A histidine on a strand of the target, a GFA family protein from Tateyamaria, lies in the binding site, with hydrophobic side chains and several glutamates elsewhere on the same surface. The binder is a helical minibinder of 81 residues. All structures and effects here come from prediction, and real binding may differ.

Target: MTRYMHSPILIGCKIAGPMRSRKVTVRFWQLGRIYLLQTSQRRSAMSRSGSCICGAVKFTITEPVTETGACHCSMCRKWSGGVFMGIQVPKGGMQIEGEDNLTVYTSSEWAERAFCKTCGSSVFYRVTAPGPLNGEMHVGMGTLTDPSGIPLTGELYIDLKPDGYAFAGEGRHQMTDAEVTAMFSASPQEHP

Starting binder: DDDDFKELYEAAEKLYERINKAESAEEIAEELKKIVEKYAKRQKNKKKREIARSILRMLRKSKTRFSVRWALRMFLVLAQQ

Here is the predicted structure of the unmutated complex.
């Protein structure tokens, strides 16, 4: 709905007079932001929602969102056009509207990637391999309507990160290619 | 026995549910360490023991929610059999 401006506004203690967003969306997200910013940061327990660019695909994450991780592997870079910032969602923890607008690409023997067939937005990658992680999704943080309050706590494939940039801050867990792939190469042997 | 590994797997599944519900990563990490240590002591397959010890090293290096969640994922895949 392009007739409405979401931006102002937000907050603005001194802005009292500015454009206020309309109910369309902004009333909830804009006016509540001043006093509810603390609540969205308090526990990251509130459900989060998002969409593709054109709105044909919409979703609600019904589990707590407590962190995002960055993936530096080449598949994620090509799929997202940069760094894929994922939010891990357990099986059954996300409701999706407009699924028929998703194109699903089988990206490996263990996972598939979904994007909007109209606007191309990369929405999530899902584990399809049998086993304990089957059905788990990794949702692009950039598709959230409000991504605020979600700390970046880890980086995957750090040895494959392009050398021209880095995330600010210290103390994040960083995993190399070998560390990440250990999970998939740990196939058990036949037991005696 | 195989049943003993099943018990460790099921205990880790419960920890995974708890970390997904935003419970304390440090408390879960301490419980997970005990599970992985028991697994490593009893596992006769050298590759699986090495993976279990790698999980323990990860937990000693960092107990952030990210690290603990990855350690849980690695252990669940390791012990699913």
């Amino acid at each position: 709905m392009t007739r409405y401006m979401h931006s102002p506004i937000l907050i603005g203690c001194k802005i009292a007079g500015p454009m206020r967003s309309r109910k369309v969306t902004v009333r909830f997200w804009q006016l509540g932001r001043i006093y509810l910013l603390q609540t969205s940061q308090r526990r990251s327990a509130m459900s989060r929602s998002g969409s593709c660019i054109c709105g044909a695909v919409k979703f609600t994450i019904t589990e707590p969102v407590t962190e995002t991780g960055a993936c530096h592997c080449s598949m994620c870079r090509k799929w997202s056009g940069g760094v894929f910032m994922g939010i891990q969602v357990p099986k059954g923890g996300m409701q999706i509207e407009g699924e028929d607008n998703l194109t699903v690409y089988t990206s490996s023997e263990w996972a598939e990637r979904a994007f909007c067939k109209t606007c191309g937005s990369s929405v999530f990658y899902r584990v399809t391999a049998p086993g304990p992680l089957n059905g788990e999704m990794h949702v692009g943080m950039g598709t959230l309507t409000d991504p605020s309050g979600i700390p970046l706590t880890g980086e995957l494939y750090i040895d494959l990160k392009p050398d021209g940039y880095a995330f600010a801050g210290e103390g994040r867990h960083q995993m190399t290619d070998a560390e990440v792939t250990a999970m998939f190469s740990a196939s058990p042997q036949e037991h005696p | 026995d195989d049943d003993d590994f099943k018990e460790l797997y099921e205990a880790a599944e419960k920890l995974y549910e708890r970390i997904n519900k935003a419970e304390s990563a440090e408390e879960i990490a301490e419980e997970l360490k005990k599970i992985v240590e028991k697994y490593a002591k009893r596992q006769k397959n050298k590759k699986k023991r090495e993976i279990a010890r790698s999980i323990l090293r990860m937990l000693r290096k960092s107990k952030t929610r990210f690290s603990v969640r990855w350690a849980l994922r690695m252990f669940l895949v390791l012990a699913q059999q």

Helix 4 of the binder makes most of the starting contacts, helped by helices 1 and 3. Every replacement is in the binder, and each mutant is built on and compared with the working design, the best so far.

## K34P/S67A

K34, in helix 2, has no lasting contact with the target, while S67, in helix 4, hydrogen-bonds to that histidine, target H173. Computed binding goes up, and both replacements enter the working design. A67 still rests against H173, so the hydrogen bond appears dispensable. P34 makes no lasting contact, and either change could account for the gain.

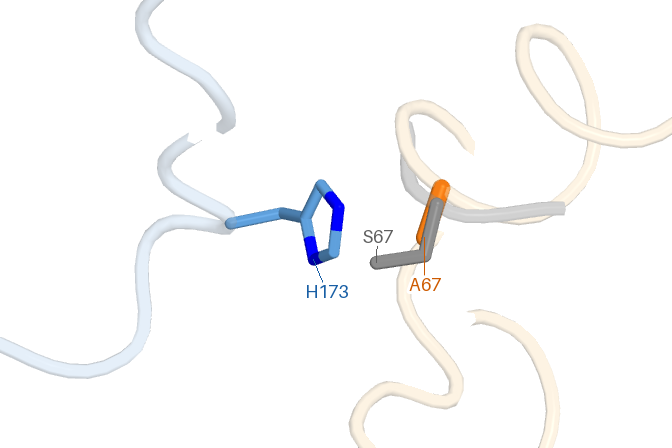
S67A beside target H173, with the old side chain gray, the new one orange and target residues blue, as in all close-ups. The close-ups each come from a single predicted structure, whose polar contacts are dashed; the text goes by what most predictions agree on, which may be fewer bonds.

## F66Y/L78G

In helix 4, F66 lies against target T153, G154, L156 and H173, its backbone hydrogen-bonded to target E67. L78 only grazes target S187. The modelled interaction gets weaker. Y66 keeps the phenylalanine's contacts, but its hydroxyl may be awkward to accommodate, or glycine may loosen the helix.

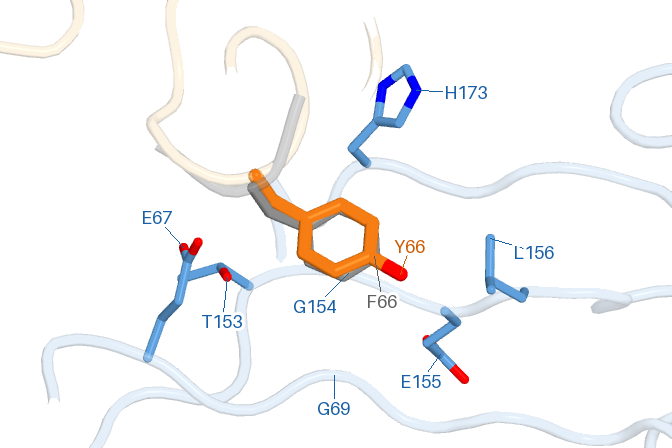
F66Y among target E67, T153, G154, L156 and H173.

## K47I/F66R

K47, in helix 3, brushes target A186, and F66 occupies its patch around target L156. The predicted effect is negative. I47 has no stable partner, and R66 loses both L156 and the backbone hydrogen bond. A flexible, charged chain probably fills this patch less well than phenylalanine.

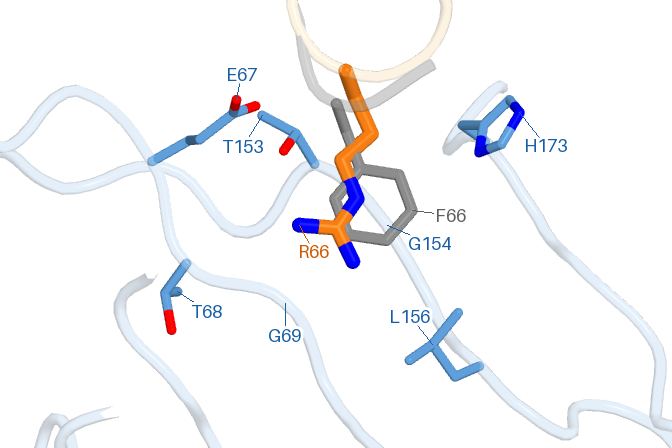
F66R with target E67, T153, G154, L156 and H173.

## A67S/R73Q

A67 touches target H173, and R73, further along helix 4, forms a salt bridge with target E136 beside L133. Computed binding goes down sharply. Serine restores its hydrogen bond, while Q73 keeps L133 but cannot form the salt bridge. The missing charge pair is a likely cause, though undoing S67A may contribute.

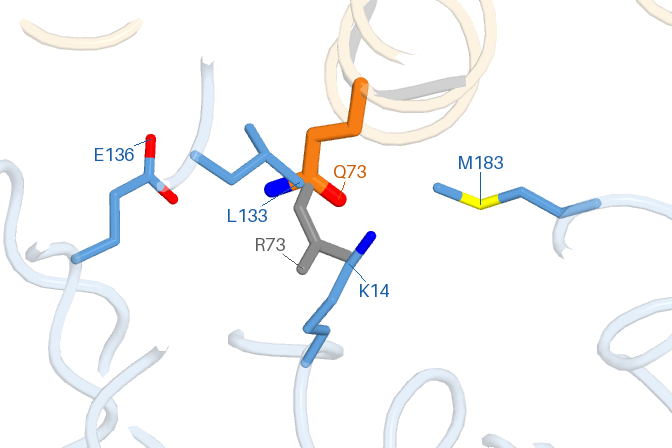
R73Q near target L133 and E136, with the old binder superposed on the new pose.

## A22G/M58R

A22, in a loop, touches target P64, and M58, in helix 3, lies against target M175 and M183. The mutant has a weaker modelled interaction. G22 loses the proline, and R58 leaves both methionines for a salt bridge with target E179. That exposed ion pair may not repay the lost nonpolar contacts.

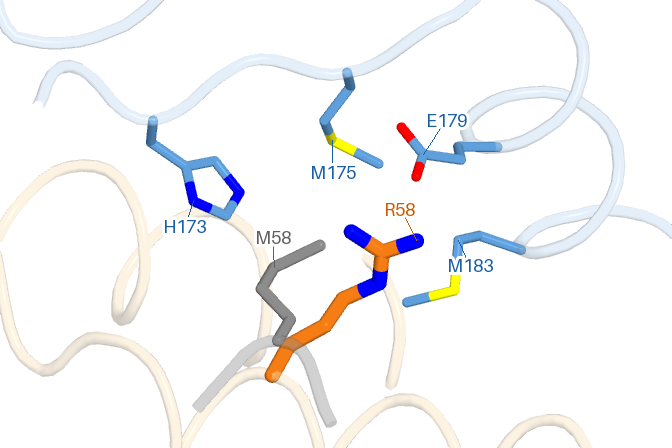
M58R near target M175, E179 and M183.

## I51V/M74E

I51, in helix 3, meets target M183 and A186, and M74, in helix 4, meets target M183 and F184. Computed binding drops. Both new residues keep the same partners, but E74 puts a charge against hydrophobic side chains and V51 offers less surface, either of which could be costly.

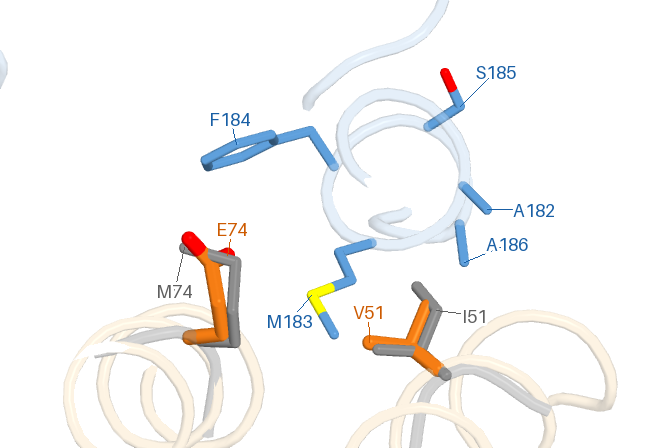
I51V/M74E beside target M183, F184 and A186.

## N20K/W70Y

N20, in helix 1, touches target P90, and W70, in helix 4, covers target L156 and M175. This pair has a negative predicted effect. Those contacts survive, although tyrosine's smaller ring may cover the patch less fully. Binder K21 also loses its salt bridge to target E63, perhaps disturbed by the new lysine next door.

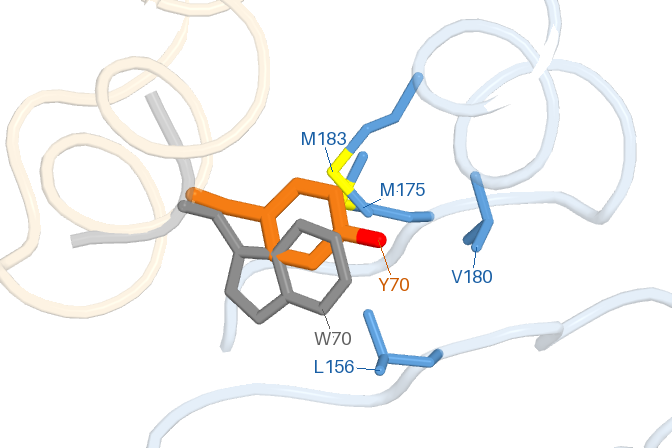
W70Y against target L156 and M175.

## L76V/L78Y

Near the end of helix 4, L76 rests on target P132, while L78 skims target S187. The modelled interaction becomes much weaker. V76 retains P132, and Y78 gains contact with target F184 and S187, so the contacts do not explain the fall. Valine's poorer fit to a helix or tyrosine's bulk may matter.

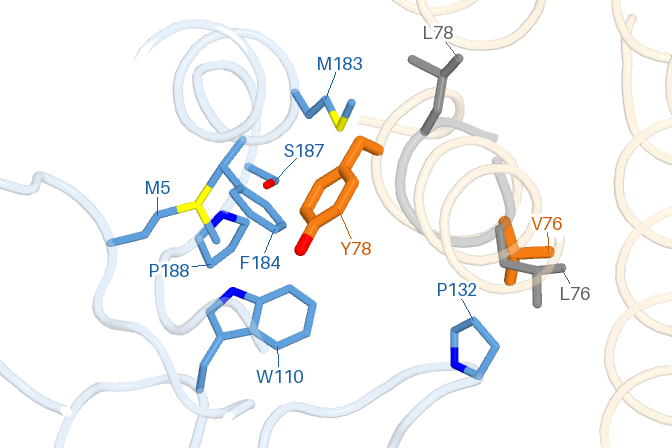
L76V/L78Y with target P132, F184 and S187.

## R69I/Q80K

R69, in helix 4, forms a salt bridge with target E67 and a hydrogen bond with target Q88. Q80, in the tail, touches target P132 and hydrogen-bonds to target Q189. Computed binding goes down. I69 and K80 only brush the target. Binder R65 now pairs with E67 and N20 bonds to Q88, apparently without making up the loss.

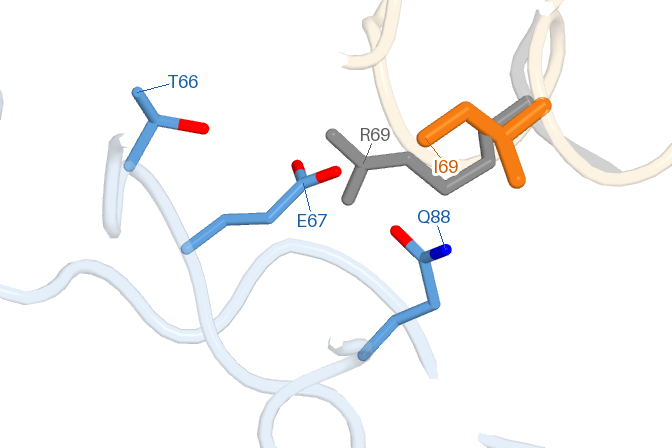
R69I near target E67 and Q88.

## Y9W/N20Y

In helix 1, Y9 contacts target P132 and N20 contacts target P90. The predicted effect is strongly negative. Yet W9 keeps P132, and Y20 adds hydrogen bonds to target Q88 and E136. The contacts give no clear reason, though Y20 may crowd binder Y16, which uses the same two partners.

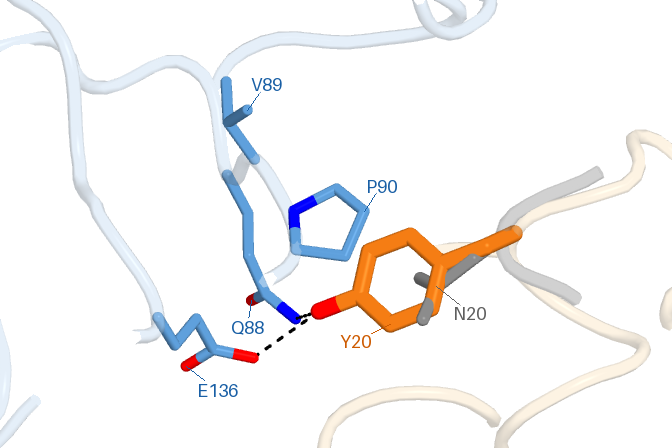
N20Y with target Q88, P90 and E136.

## A22L/K48R

A22 sits against target P64, and K48, in helix 3, has glancing contact with target A186. Here the modelled interaction weakens. Neither new residue holds a contact, binder N20 shifts from target P90 to P64, and the salt bridge from binder K21 to target E63 disappears. Since glycine also lost P64, alanine may be the right size for this spot.

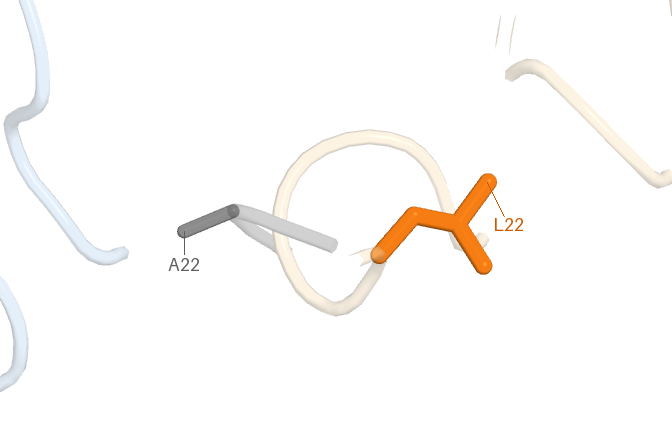
A22L, with the old binder superposed on the new pose and no target residue near enough to draw.

## Y16E/M74L

Y16, in helix 1, hydrogen-bonds to target Q88 and E136 and leans on L133. M74 touches target M183 and F184. Computed binding falls steeply. L74 keeps both partners, whereas E16 loses all three. The tyrosine is the likelier cause, as glutamate lacks its ring and would be repelled by E136.

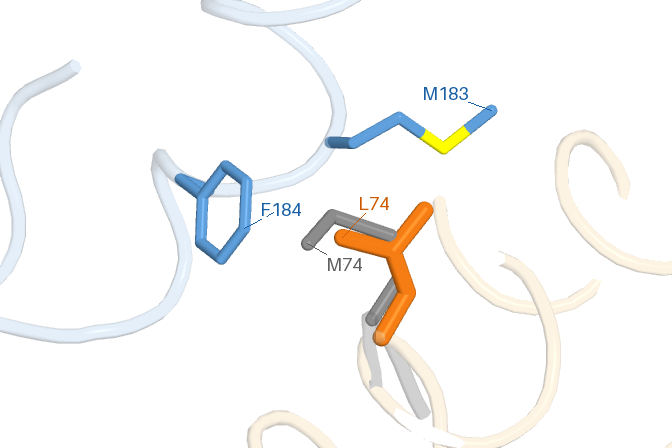
M74L beside target M183 and F184.

## M58D/R73Q

M58 contacts target M175 and M183, and R73 pairs with target E136. The predicted effect is negative. The short, charged D58 loses its hold on the target, and Q73 again keeps L133 without the salt bridge. Both mutants carrying R73Q fare worse, which suggests that the charge pair matters, though neither isolates it.

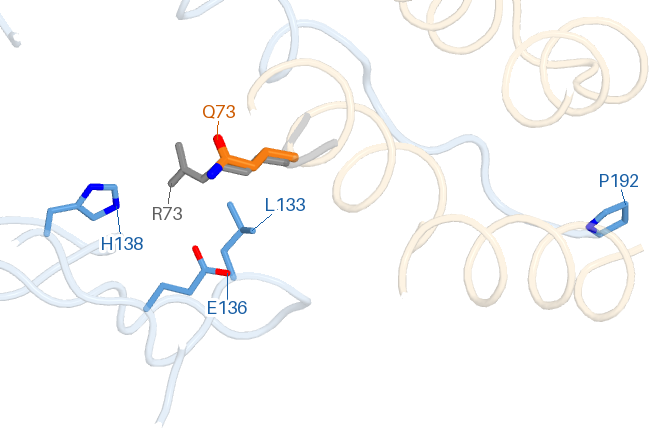
R73Q near target L133 and E136.

## R65E/F66L

R65, at the start of helix 4, lies against target E67, and F66 reaches across to target L156 and H173. A far weaker modelled interaction results. E65 hydrogen-bonds to target T66 but brings like charge close to E67, while L66 reaches neither L156 nor H173. Repulsion and lost ring contacts probably both count.

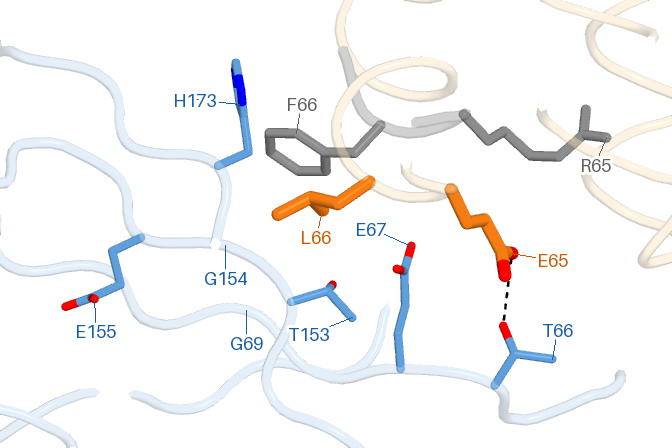
R65E/F66L with target T66, E67, T153, G154 and H173.

## M74Q/V77L

M74 touches target M183 and F184, and V77, one turn later, touches only target L133. Computed binding goes up, and the working design takes both replacements. L77 spans target W110, P132 and L133, while Q74 keeps only M183. Binder S54 also gains contact with M183. Leucine's longer reach into a hydrophobic patch is a plausible explanation, but the two changes are not tested apart.

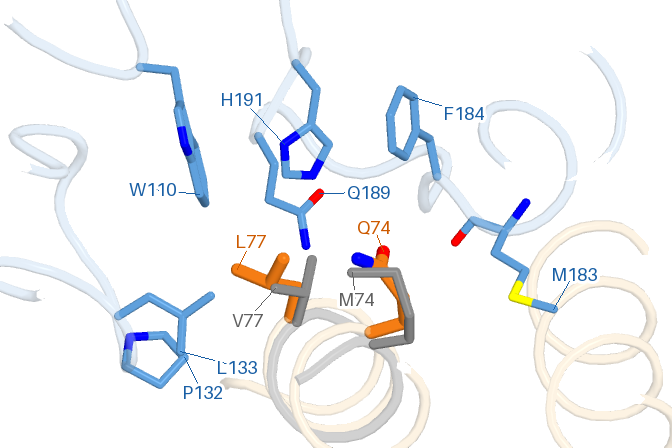
M74Q/V77L with target W110, P132, L133, M183 and F184.

## E37K/I51S

E37, in helix 2, has no regular target partner, and I51 now rests against target M183 and S185. The modelled interaction gets weaker. K37 likewise finds no partner, S51 merely skims target residues 182 to 185, and binder L78 loses S185. Serine is probably too small and polar to replace the isoleucine.

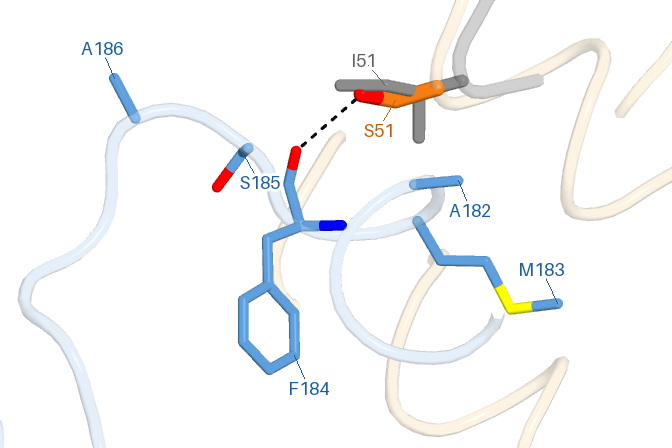
I51S beside target A182, M183, F184 and S185.

## S62N/W70M

S62, in the loop before helix 4, touches target H173. W70 now covers target L156, M175, V180 and F184. Computed binding declines. N62 hydrogen-bonds to H173, but M70 reaches only target M183 and F184, and binder I51 and S54 lose their contacts. As with tyrosine, a smaller side chain seems a poor substitute for the broad indole.

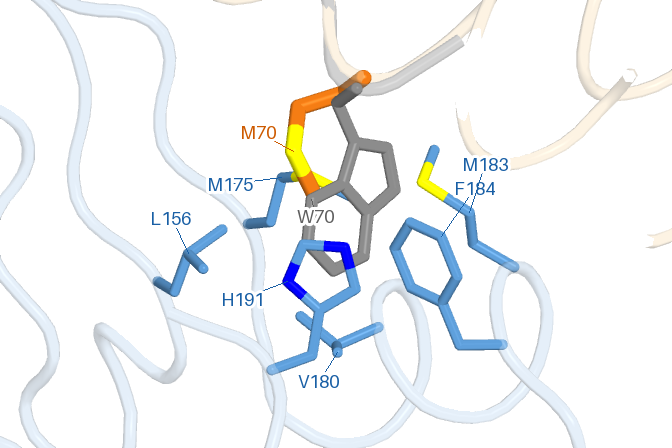
W70M among target L156, M175, V180, M183 and F184.

## I51Y/S54V

In helix 3, I51 touches target M183 and S185, and S54 touches M183. The predicted effect is negative, and large. Both new residues contact M183, and Y51 hydrogen-bonds to its backbone. However, binder N20, A22 and M58 lose target P90, P64 and H173 respectively, suggesting that the added bulk shifts the binder.

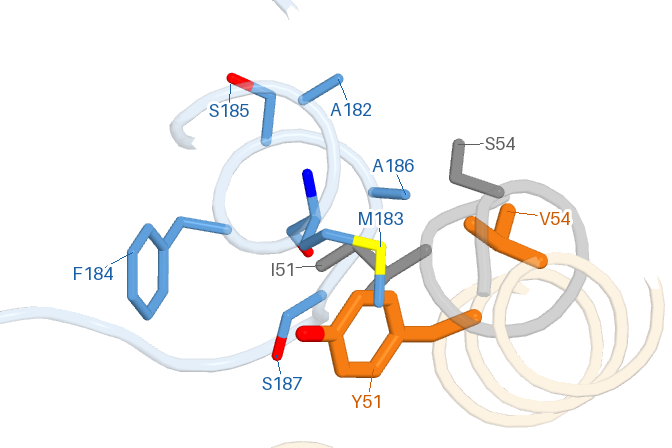
I51Y/S54V beside target M183, S185 and A186.

## The resulting design

The best design overall carries K34P/S67A/M74Q/V77L. Its computed binding exceeds that of the starting binder, and its interface is predicted with confidence.

Final binder: DDDDFKELYEAAEKLYERINKAESAEEIAEELKPIVEKYAKRQKNKKKREIARSILRMLRKSKTRFAVRWALRQFLLLAQQ

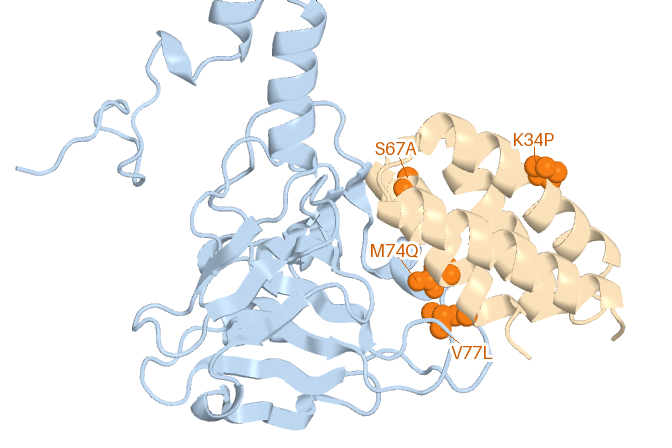
The final complex, with the target pale blue, the binder pale orange and side chains that differ from the start as orange spheres.

## What the predictions favor

Because replacements come in pairs, these preferences are inferences. Helix 4 carries the interface. The predictions favor phenylalanine at binder position 66 against target L156 and H173, tryptophan at 70 over target L156 and M175, and leucine at 77 against target W110, P132 and L133. Arginines at 69 and 73 suit target E67 and E136. Alanine suffices at 67, and neutral glutamine is accepted at 74.

Around this core, binder Y16 supplies a ring and hydrogen bonds to target Q88 and E136, and A22 fits target P64. Medium-sized nonpolar side chains, I51 and M58, suit the surface around target M183.

The predictions disfavor acidic residues at binder positions 16, 65 and 74, charge at 58, smaller side chains at 66 and 70, and extra bulk at 20, 51 and 78. New hydrogen bonds or salt bridges do not guarantee stronger predicted binding, especially when existing nonpolar contacts are given up for them.